Biochemist: The target is a roadblock/LC7 domain-containing protein from Nocardiopsaceae: MNKTGPPSTSPALSALLAEVPGVENVVLCTEGGMVHTLARGADRRGADQLSALGSFLFSGAGRIGSLTRYGAVDHVVIRLRGGGSLLVRPVGEFLRVVMLTRADTPLPRAAVALDRLVQELEGSLPARR

Our first reference is this 82-residue minibinder: SQKATYDDENVKIEVEVEGNTIHIRQRMELEVDGEKEVVEADITFHYTPDDDQKDRFEFTASDLAEIMAEARAIFEAVMALQ

In silico complex, binder last:
């Protein structure tokens, strides 16, 4: 984070962490990889790293989607051997939500919770006129 | 569906394209302090088609090469965080 003020916190992000055991962090970031919003009490350095990685992954997926004419990125999932998972979803045109889970996370439940979170966040964005 | 594989002495990347999903499986062998370490990642890109009225896209060899290059870059970025 350069000279801008601190990022906001969100009850919706905090609620996801409370709802789904094993979710380690969830952040809302800009397409440029800056933290936009984080959960209350979240590790800020972890949020910065997650935002940068999530933005990078989403951008790569977008370039492939443009190249292949597959369209807009719906979501990105990374599963690591013996470890957790990273999930990235778009929120509107300019934001991404990035979720990191531990290996013991119930992934179907985490995915459903993430989908609900994205819908809630998108409902909070200003509509284009 | 379409498949492509990159395979060298240290890295194996498999790309499979199915519907509006690109599935990438990566395996890399590293040596750390004389011991062999294996790192694997399973990456999935899901897309919303821009044009539902078009038939399946046919990828060229150049398209698949670009996908493999992006997959490699993504894997390296993930490794940097681990």
């Amino acid at each position: 984070m350069n000279k801008t003020g601190p990022p906001s916190t969100s009850p919706a992000l905090s609620a996801l962490l409370a709802e789904v055991p094993g979710v380690e962090n969830v952040v809302l970031c800009t397409e440029g990889g800056m933290v936009h919003t984080l959960a209350r009490g979240a590790d800020r350095r972890g949020a910065d790293q997650l935002s940068a990685l999530g933005s990078f992954l989403f951008s790569g997926a977008g370039r492939i989607g443009s190249l292949t004419r597959y369209g807009a990125v719906d979501h990105v999932v990374i599963r690591l051997r013996g470890g957790g998972s990273l999930l990235v979803r778009p929120v509107g045109e300019f934001l991404r939500v990035v979720m990191l889970t531990r290996a013991d996370t119930p992934l179907p439940r985490a995915a459903v919770a993430l989908d609900r979170l994205v819908q809630e966040l998108e409902g909070s964005l200003p509509a284009r006129r | 569906s379409q498949k492509a594989t990159y395979d060298d002495e240290n890295v194996k990347i498999e790309v499979e394209v199915e519907g509006n999903t690109i599935h990438i499986r990566q395996r890399m062998e590293l040596e750390v302090d004389g011991e062999k370490e294996v790192v694997e990642a399973d990456i999935t890109f899901h897309y919303t088609p821009d044009d539902d009225q078009k038939d399946r896209f046919e990828f060229t060899a150049s398209d698949l090469a670009e996908i493999m290059a992006e997959a490699r870059a993504i894997f390296e970025a993930v490794m940097a965080l681990q």

Where do they meet?

Structural biologist: The binder's fourth strand pairs with the target's strand around D74 to R79. Its helix covers a helical target face including L53, L57 and I64, and several binder residues gather around Y70 in a target loop. All structures and outcomes here are computed, not measured.

Biochemist: Do the binder swaps I22→Q, F59→T and I67→A do anything to binding?

Structural biologist: Yes, together they greatly weaken predicted binding. The original residues touch target Y70, T68 and I64, respectively. The variant cannot be placed reliably, perhaps because so much hydrophobic surface disappears.

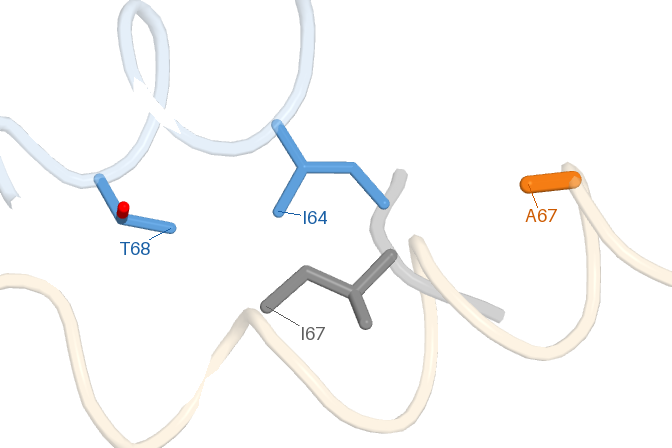
I67→A overlaid on the reference pose, with the old side chain gray, the new orange, and target I64 and T68 blue. Throughout, dashed lines are the polar contacts of just the one model drawn; only those that persist from model to model count as bonds in the text.

Biochemist: Is binding impaired by E70→Q?

Structural biologist: No, it's predicted to be preserved. Glutamine loses the salt bridge to target R63 but still rests against I64, suggesting the charge is dispensable. The reference keeps glutamate.

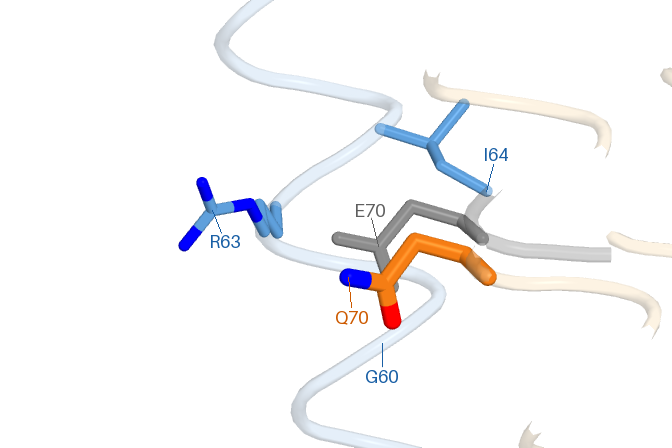
E70→Q beside target G60, R63 and I64.

Biochemist: Which binds more tightly, the reference or a variant with Y47→D, F59→I and E70→R?

Structural biologist: The reference, by a wide predicted margin; the variant has no dependable pose. Aspartate removes a ring lying against target Y70 and V73, and arginine might repel target R63, but their effects aren't separated.

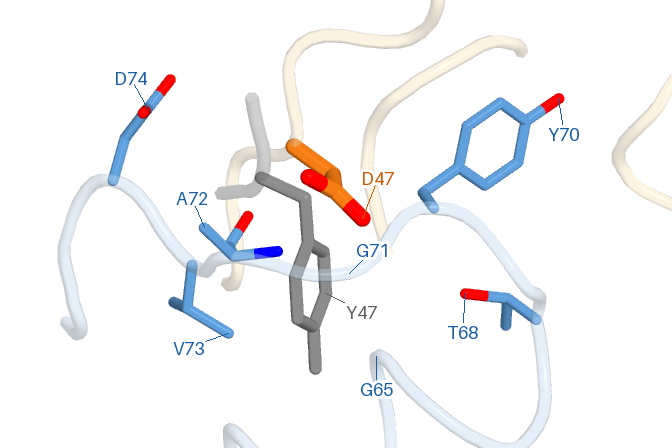
Y47→D near target G65, Y70 and V73.

Biochemist: Are Y47→H, T48→F and F57→S worth making?

Structural biologist: Probably not; binding is predicted to fall. All three original residues contact the target's R69 to V73 loop. Losing aromatic packing there could matter, though the new arrangement is uncertain.

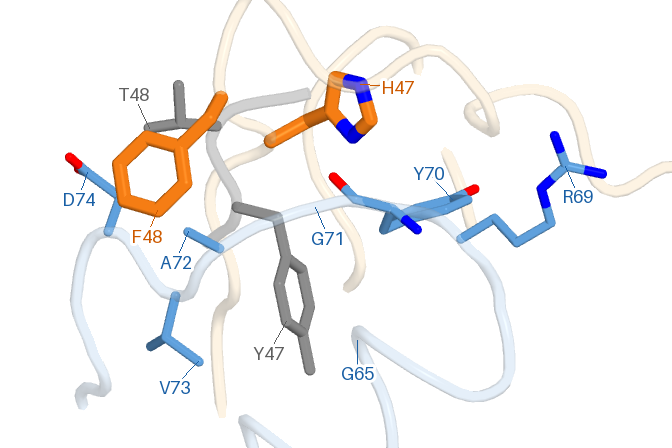
Y47→H and T48→F overlaid on the reference pose near target Y70, A72 and V73.

Biochemist: If the reference acquires T21→R, I43→M and F45→Y, which way does binding move?

Structural biologist: Downward, the predictions say, with no clear docking. Binder T21 only grazes the target, I43 meets target I78, and F45 nestles against target A61, I64 and V76. A hydroxyl might suit that greasy patch poorly, but no swap is isolated.

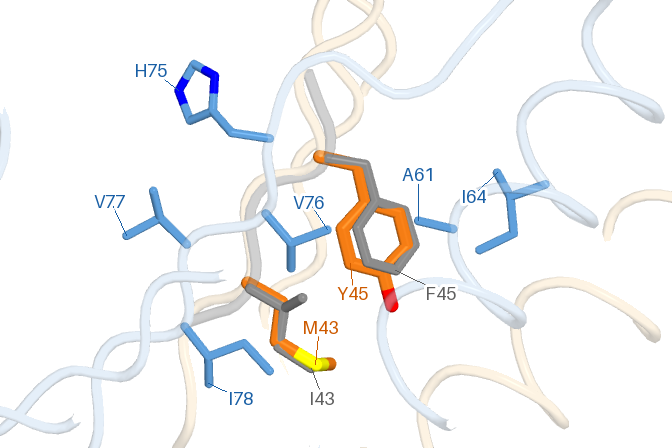
F45→Y and I43→M near target A61, I64, V76 and I78.

Biochemist: What do I22→F, Y47→W and K54→W do to binding?

Structural biologist: They weaken predicted binding sharply, leaving the pose unresolved. Binder I22 and Y47 both touch target Y70, so bigger rings may crowd it. Binder K54 has no consistent contact to lose.

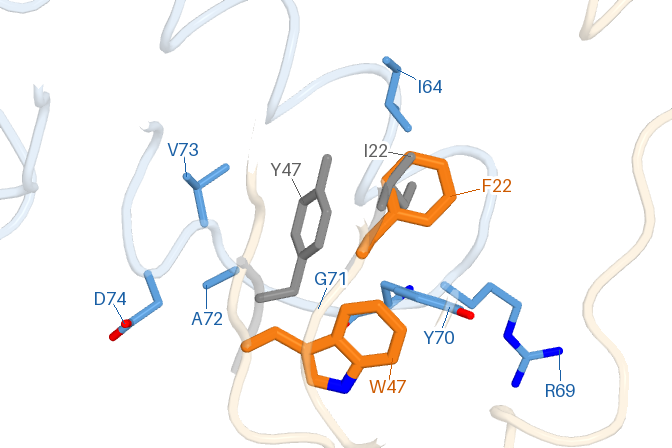
Y47→W and I22→F overlaid on the reference pose near target I64, Y70 and V73.

Biochemist: Does Y47→E alone do anything?

Structural biologist: Yes, modelled binding becomes far weaker, and no convincing complex emerges. The tyrosine hydrogen-bonds to the backbone of target A61 and fits against A61, G65, Y70 and V73. Glutamate probably fills that space badly and brings a charge that is costly to bury.

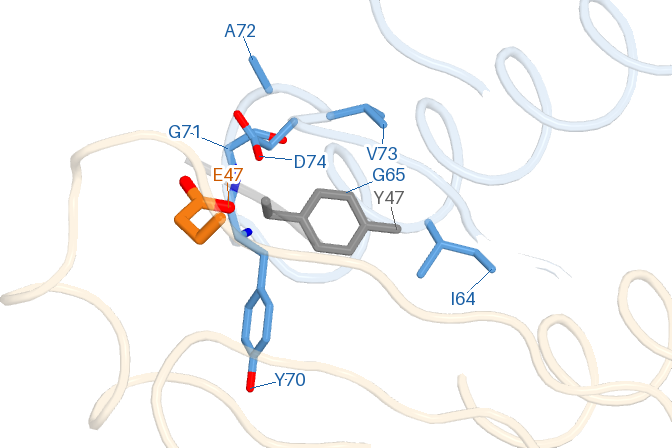
Y47→E overlaid on the reference pose near target G65, Y70 and V73.

Biochemist: Is binding impaired by D42→M, I67→K and Q82→W?

Structural biologist: Yes, severely in the prediction. Originally, these positions pair backbones with target R79, touch target I64 and touch target L80, respectively. Lysine beside hydrophobic I64 is one suspect, but there's no trustworthy pose to check.

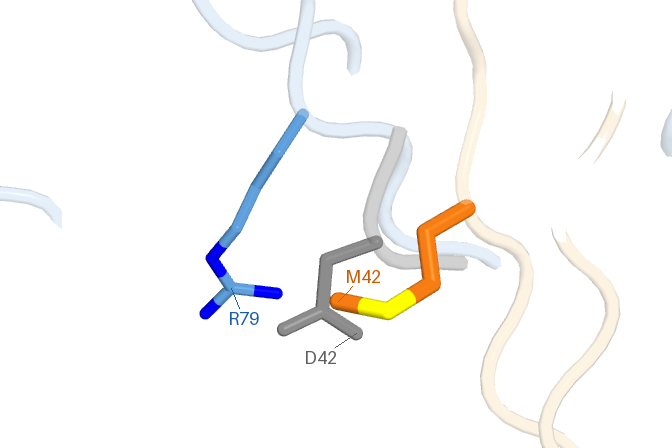
D42→M beside target R79.

Biochemist: Compare I43→M alone with the reference: which binds more tightly?

Structural biologist: The variant, by a large predicted margin, so it becomes the reference. Both side chains contact target I78, and binder E70 now also leans on target R63. Flexible methionine may fit better, though the contacts hardly explain so large a gain. The earlier loss with this swap therefore probably involves T21→R or F45→Y.

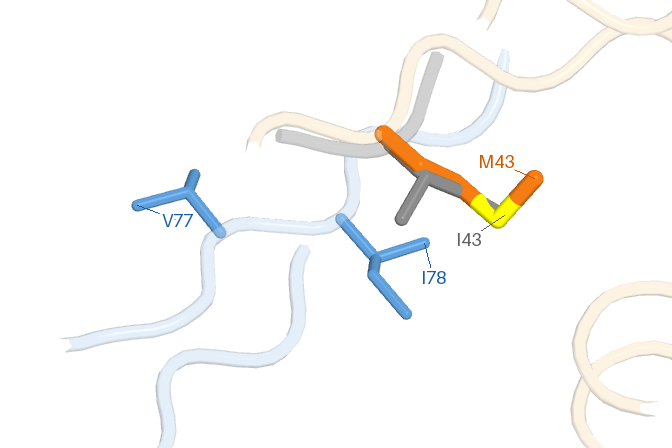
I43→M beside target V77 and I78.

Biochemist: Is L81→F worth it?

Structural biologist: Not for binding; no change is expected, and the reference stands. Leucine touches target L53, while phenylalanine also reaches Q49, L50 and L100. More contact doesn't automatically help.

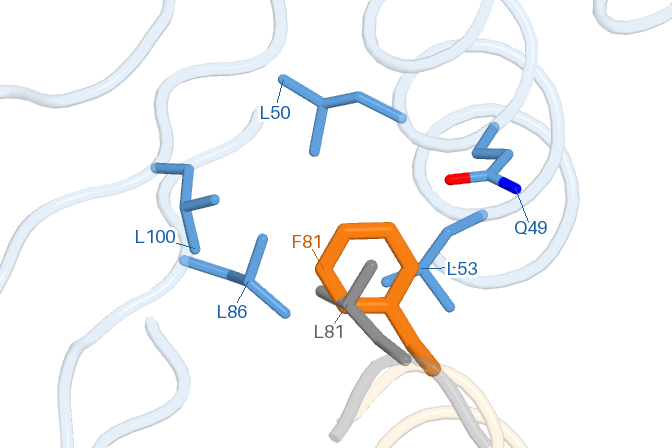
L81→F among target Q49, L50, L53 and L100.

Biochemist: Where would T44→L move binding?

Structural biologist: Downward, by prediction. Backbone pairing with target V77 survives, but binder I22 loses target Y70, and binder E40 loses its backbone bond and packing with target R81, despite a new bridge from binder E37 to R81. Branched threonine may support the strand's shape better.

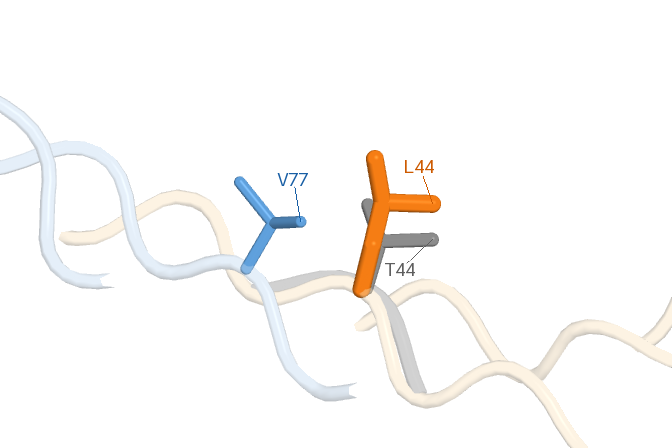
T44→L beside target V77.

Biochemist: What does E40→T do?

Structural biologist: It weakens computed binding. Glutamate holds target R81 through a backbone hydrogen bond, packing and a salt bridge. Threonine keeps none of these, suggesting the long acidic side chain secures this end of the strand.

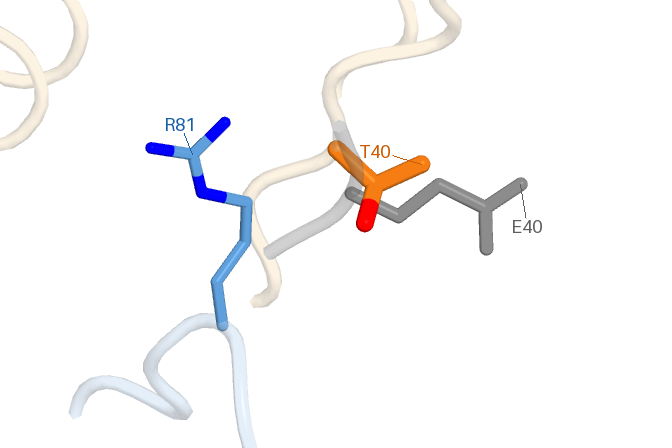
E40→T beside target R81.

Biochemist: Do A41→V, F59→L and I74→N change anything?

Structural biologist: Yes, predicted binding drops steeply. Binder position 41 remains marginal and 59 still meets target T68. Asparagine retains target L57 but loses G60, placing a polar group on a nonpolar surface. That may contribute, alongside lost contacts with target L80 and R81.

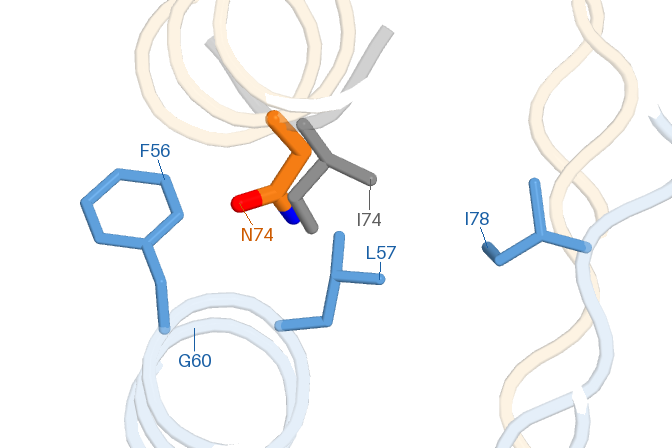
I74→N near target F56, L57 and G60.

Biochemist: Is binding impaired by E40→K, A41→T and I74→K?

Structural biologist: Yes, a large loss is predicted, without a reliable pose. Plausibly, one lysine repels target R81 while the other brings charge against target L57.

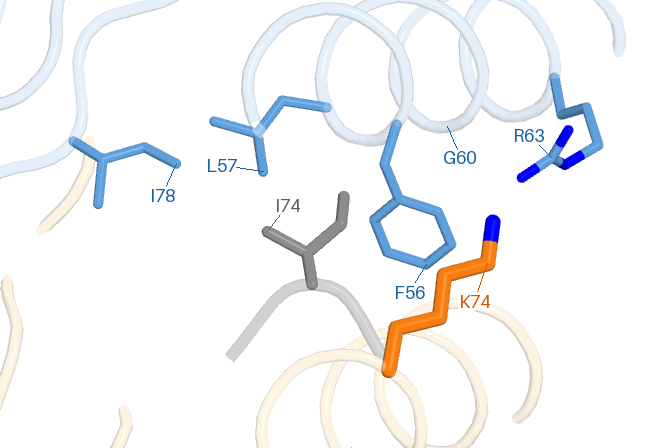
I74→K overlaid on the reference pose near target F56, L57 and G60.

Biochemist: Which binds more tightly, the reference or a variant with D42→P, E66→K and E70→I?

Structural biologist: The reference is predicted to. The new residues still reach target R79, L67 and I64, respectively, but the bridge to target R63 goes, and binder E40 releases target R81. Since E70→Q is tolerated, I suspect proline disturbs the strand.

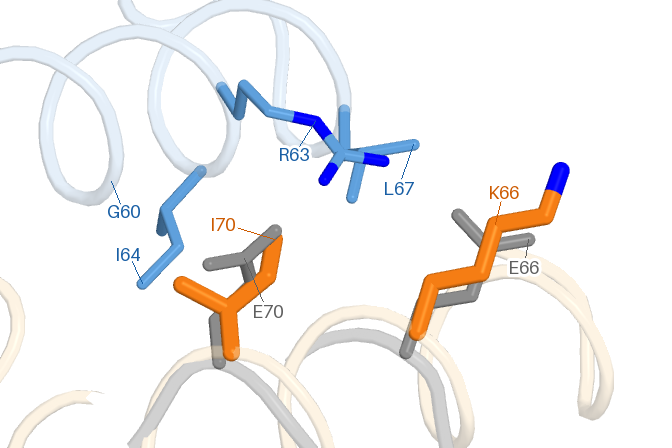
E70→I and E66→K near target R63, I64 and L67.

Biochemist: Is F59→Y worthwhile?

Structural biologist: Binding is expected to stay level, so phenylalanine remains. Either ring lies against target T68, and the hydroxyl apparently adds nothing.

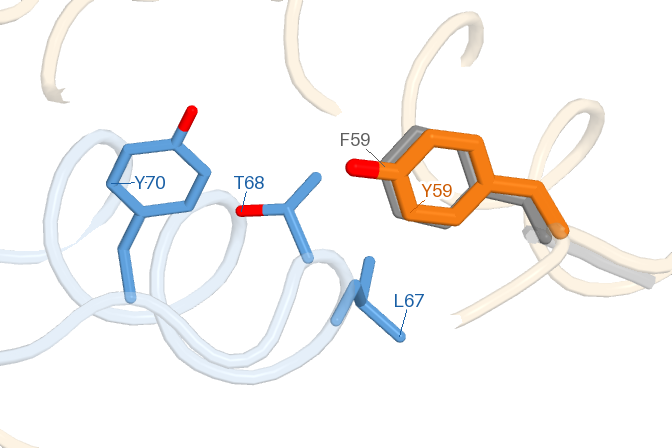
F59→Y near target L67, T68 and Y70.

Biochemist: With T48→K, F57→I and L81→F, which way would binding go?

Structural biologist: Upward in the prediction, making this the reference. Lysine keeps the backbone bond to target A72 and adds packing against A72 and D74, whose negative charge may suit it. Isoleucine touches target R69, where binder F57 no longer has a steady contact. Binder F81 again reaches around target L53, but is neutral alone, so the gain probably needs one or both other swaps.

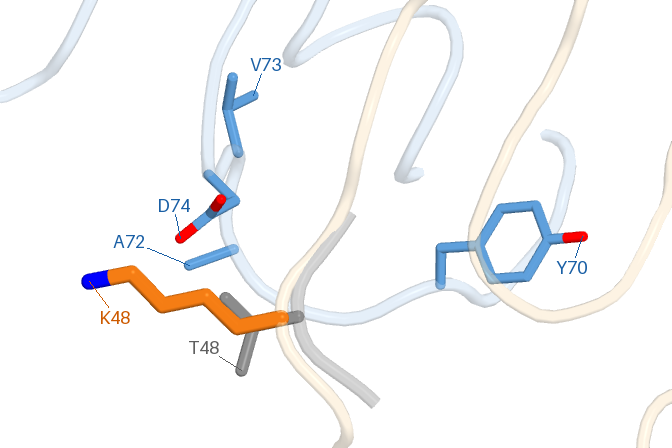
T48→K near target A72, V73 and D74.

Biochemist: What does E70→L do to binding?

Structural biologist: Nothing notable; predicted binding holds steady, and the swap isn't kept. Leucine still lies against target R63 and I64, while binder E66 takes over the salt bridge. Binder I57 and I67 lose their contacts with target R69 and I64 without evident cost.

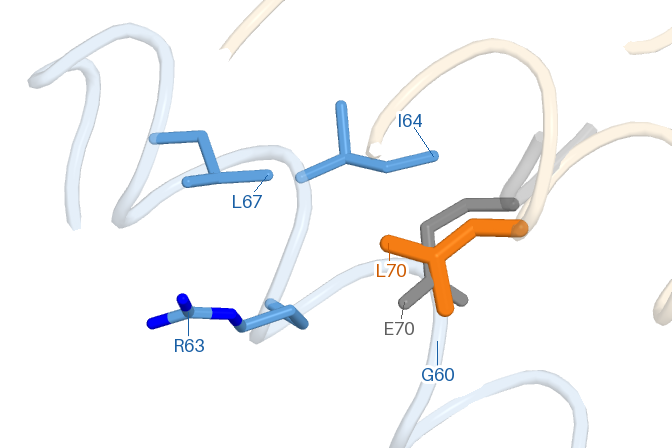
E70→L near target R63, I64 and L67.

Biochemist: Which design comes out best overall?

Structural biologist: The one carrying I43→M, T48→K, F57→I and L81→F, predicted to bind far better than the start: SQKATYDDENVKIEVEVEGNTIHIRQRMELEVDGEKEVVEADMTFHYKPDDDQKDRIEFTASDLAEIMAEARAIFEAVMAFQ

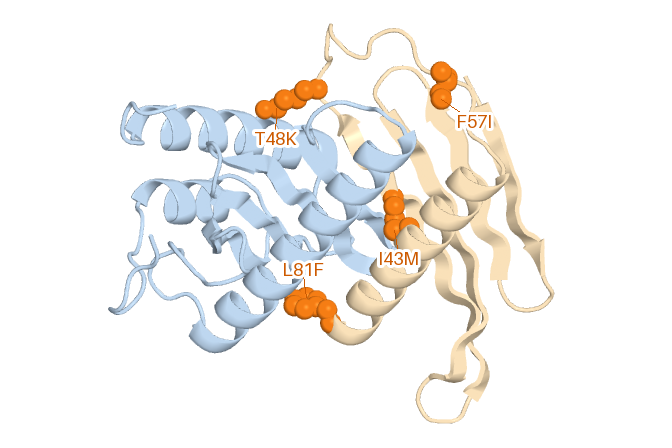
The final complex, with the target pale blue, the binder pale orange and side chains that differ from the start as orange spheres.

Biochemist: So what does this target want from a binder?

Structural biologist: The predictions favor a strand paired along the target's edge from A72 to R81. On that binder strand, the clearest preferences are glutamate at 40 for target R81, methionine at 43 against target I78, threonine at 44, and tyrosine at 47 between the target's helix and loop. Binder K48, I57 and F81 help as a set.

Combined swaps suggest, less firmly, keeping binder I22, F45, I67 and I74 hydrophobic. Binder position 70 accepts glutamate, glutamine or leucine, and 59 accepts phenylalanine or tyrosine. Avoid charge at 47, polar groups against target L57 and I64, and changes that loosen the hold on target R81.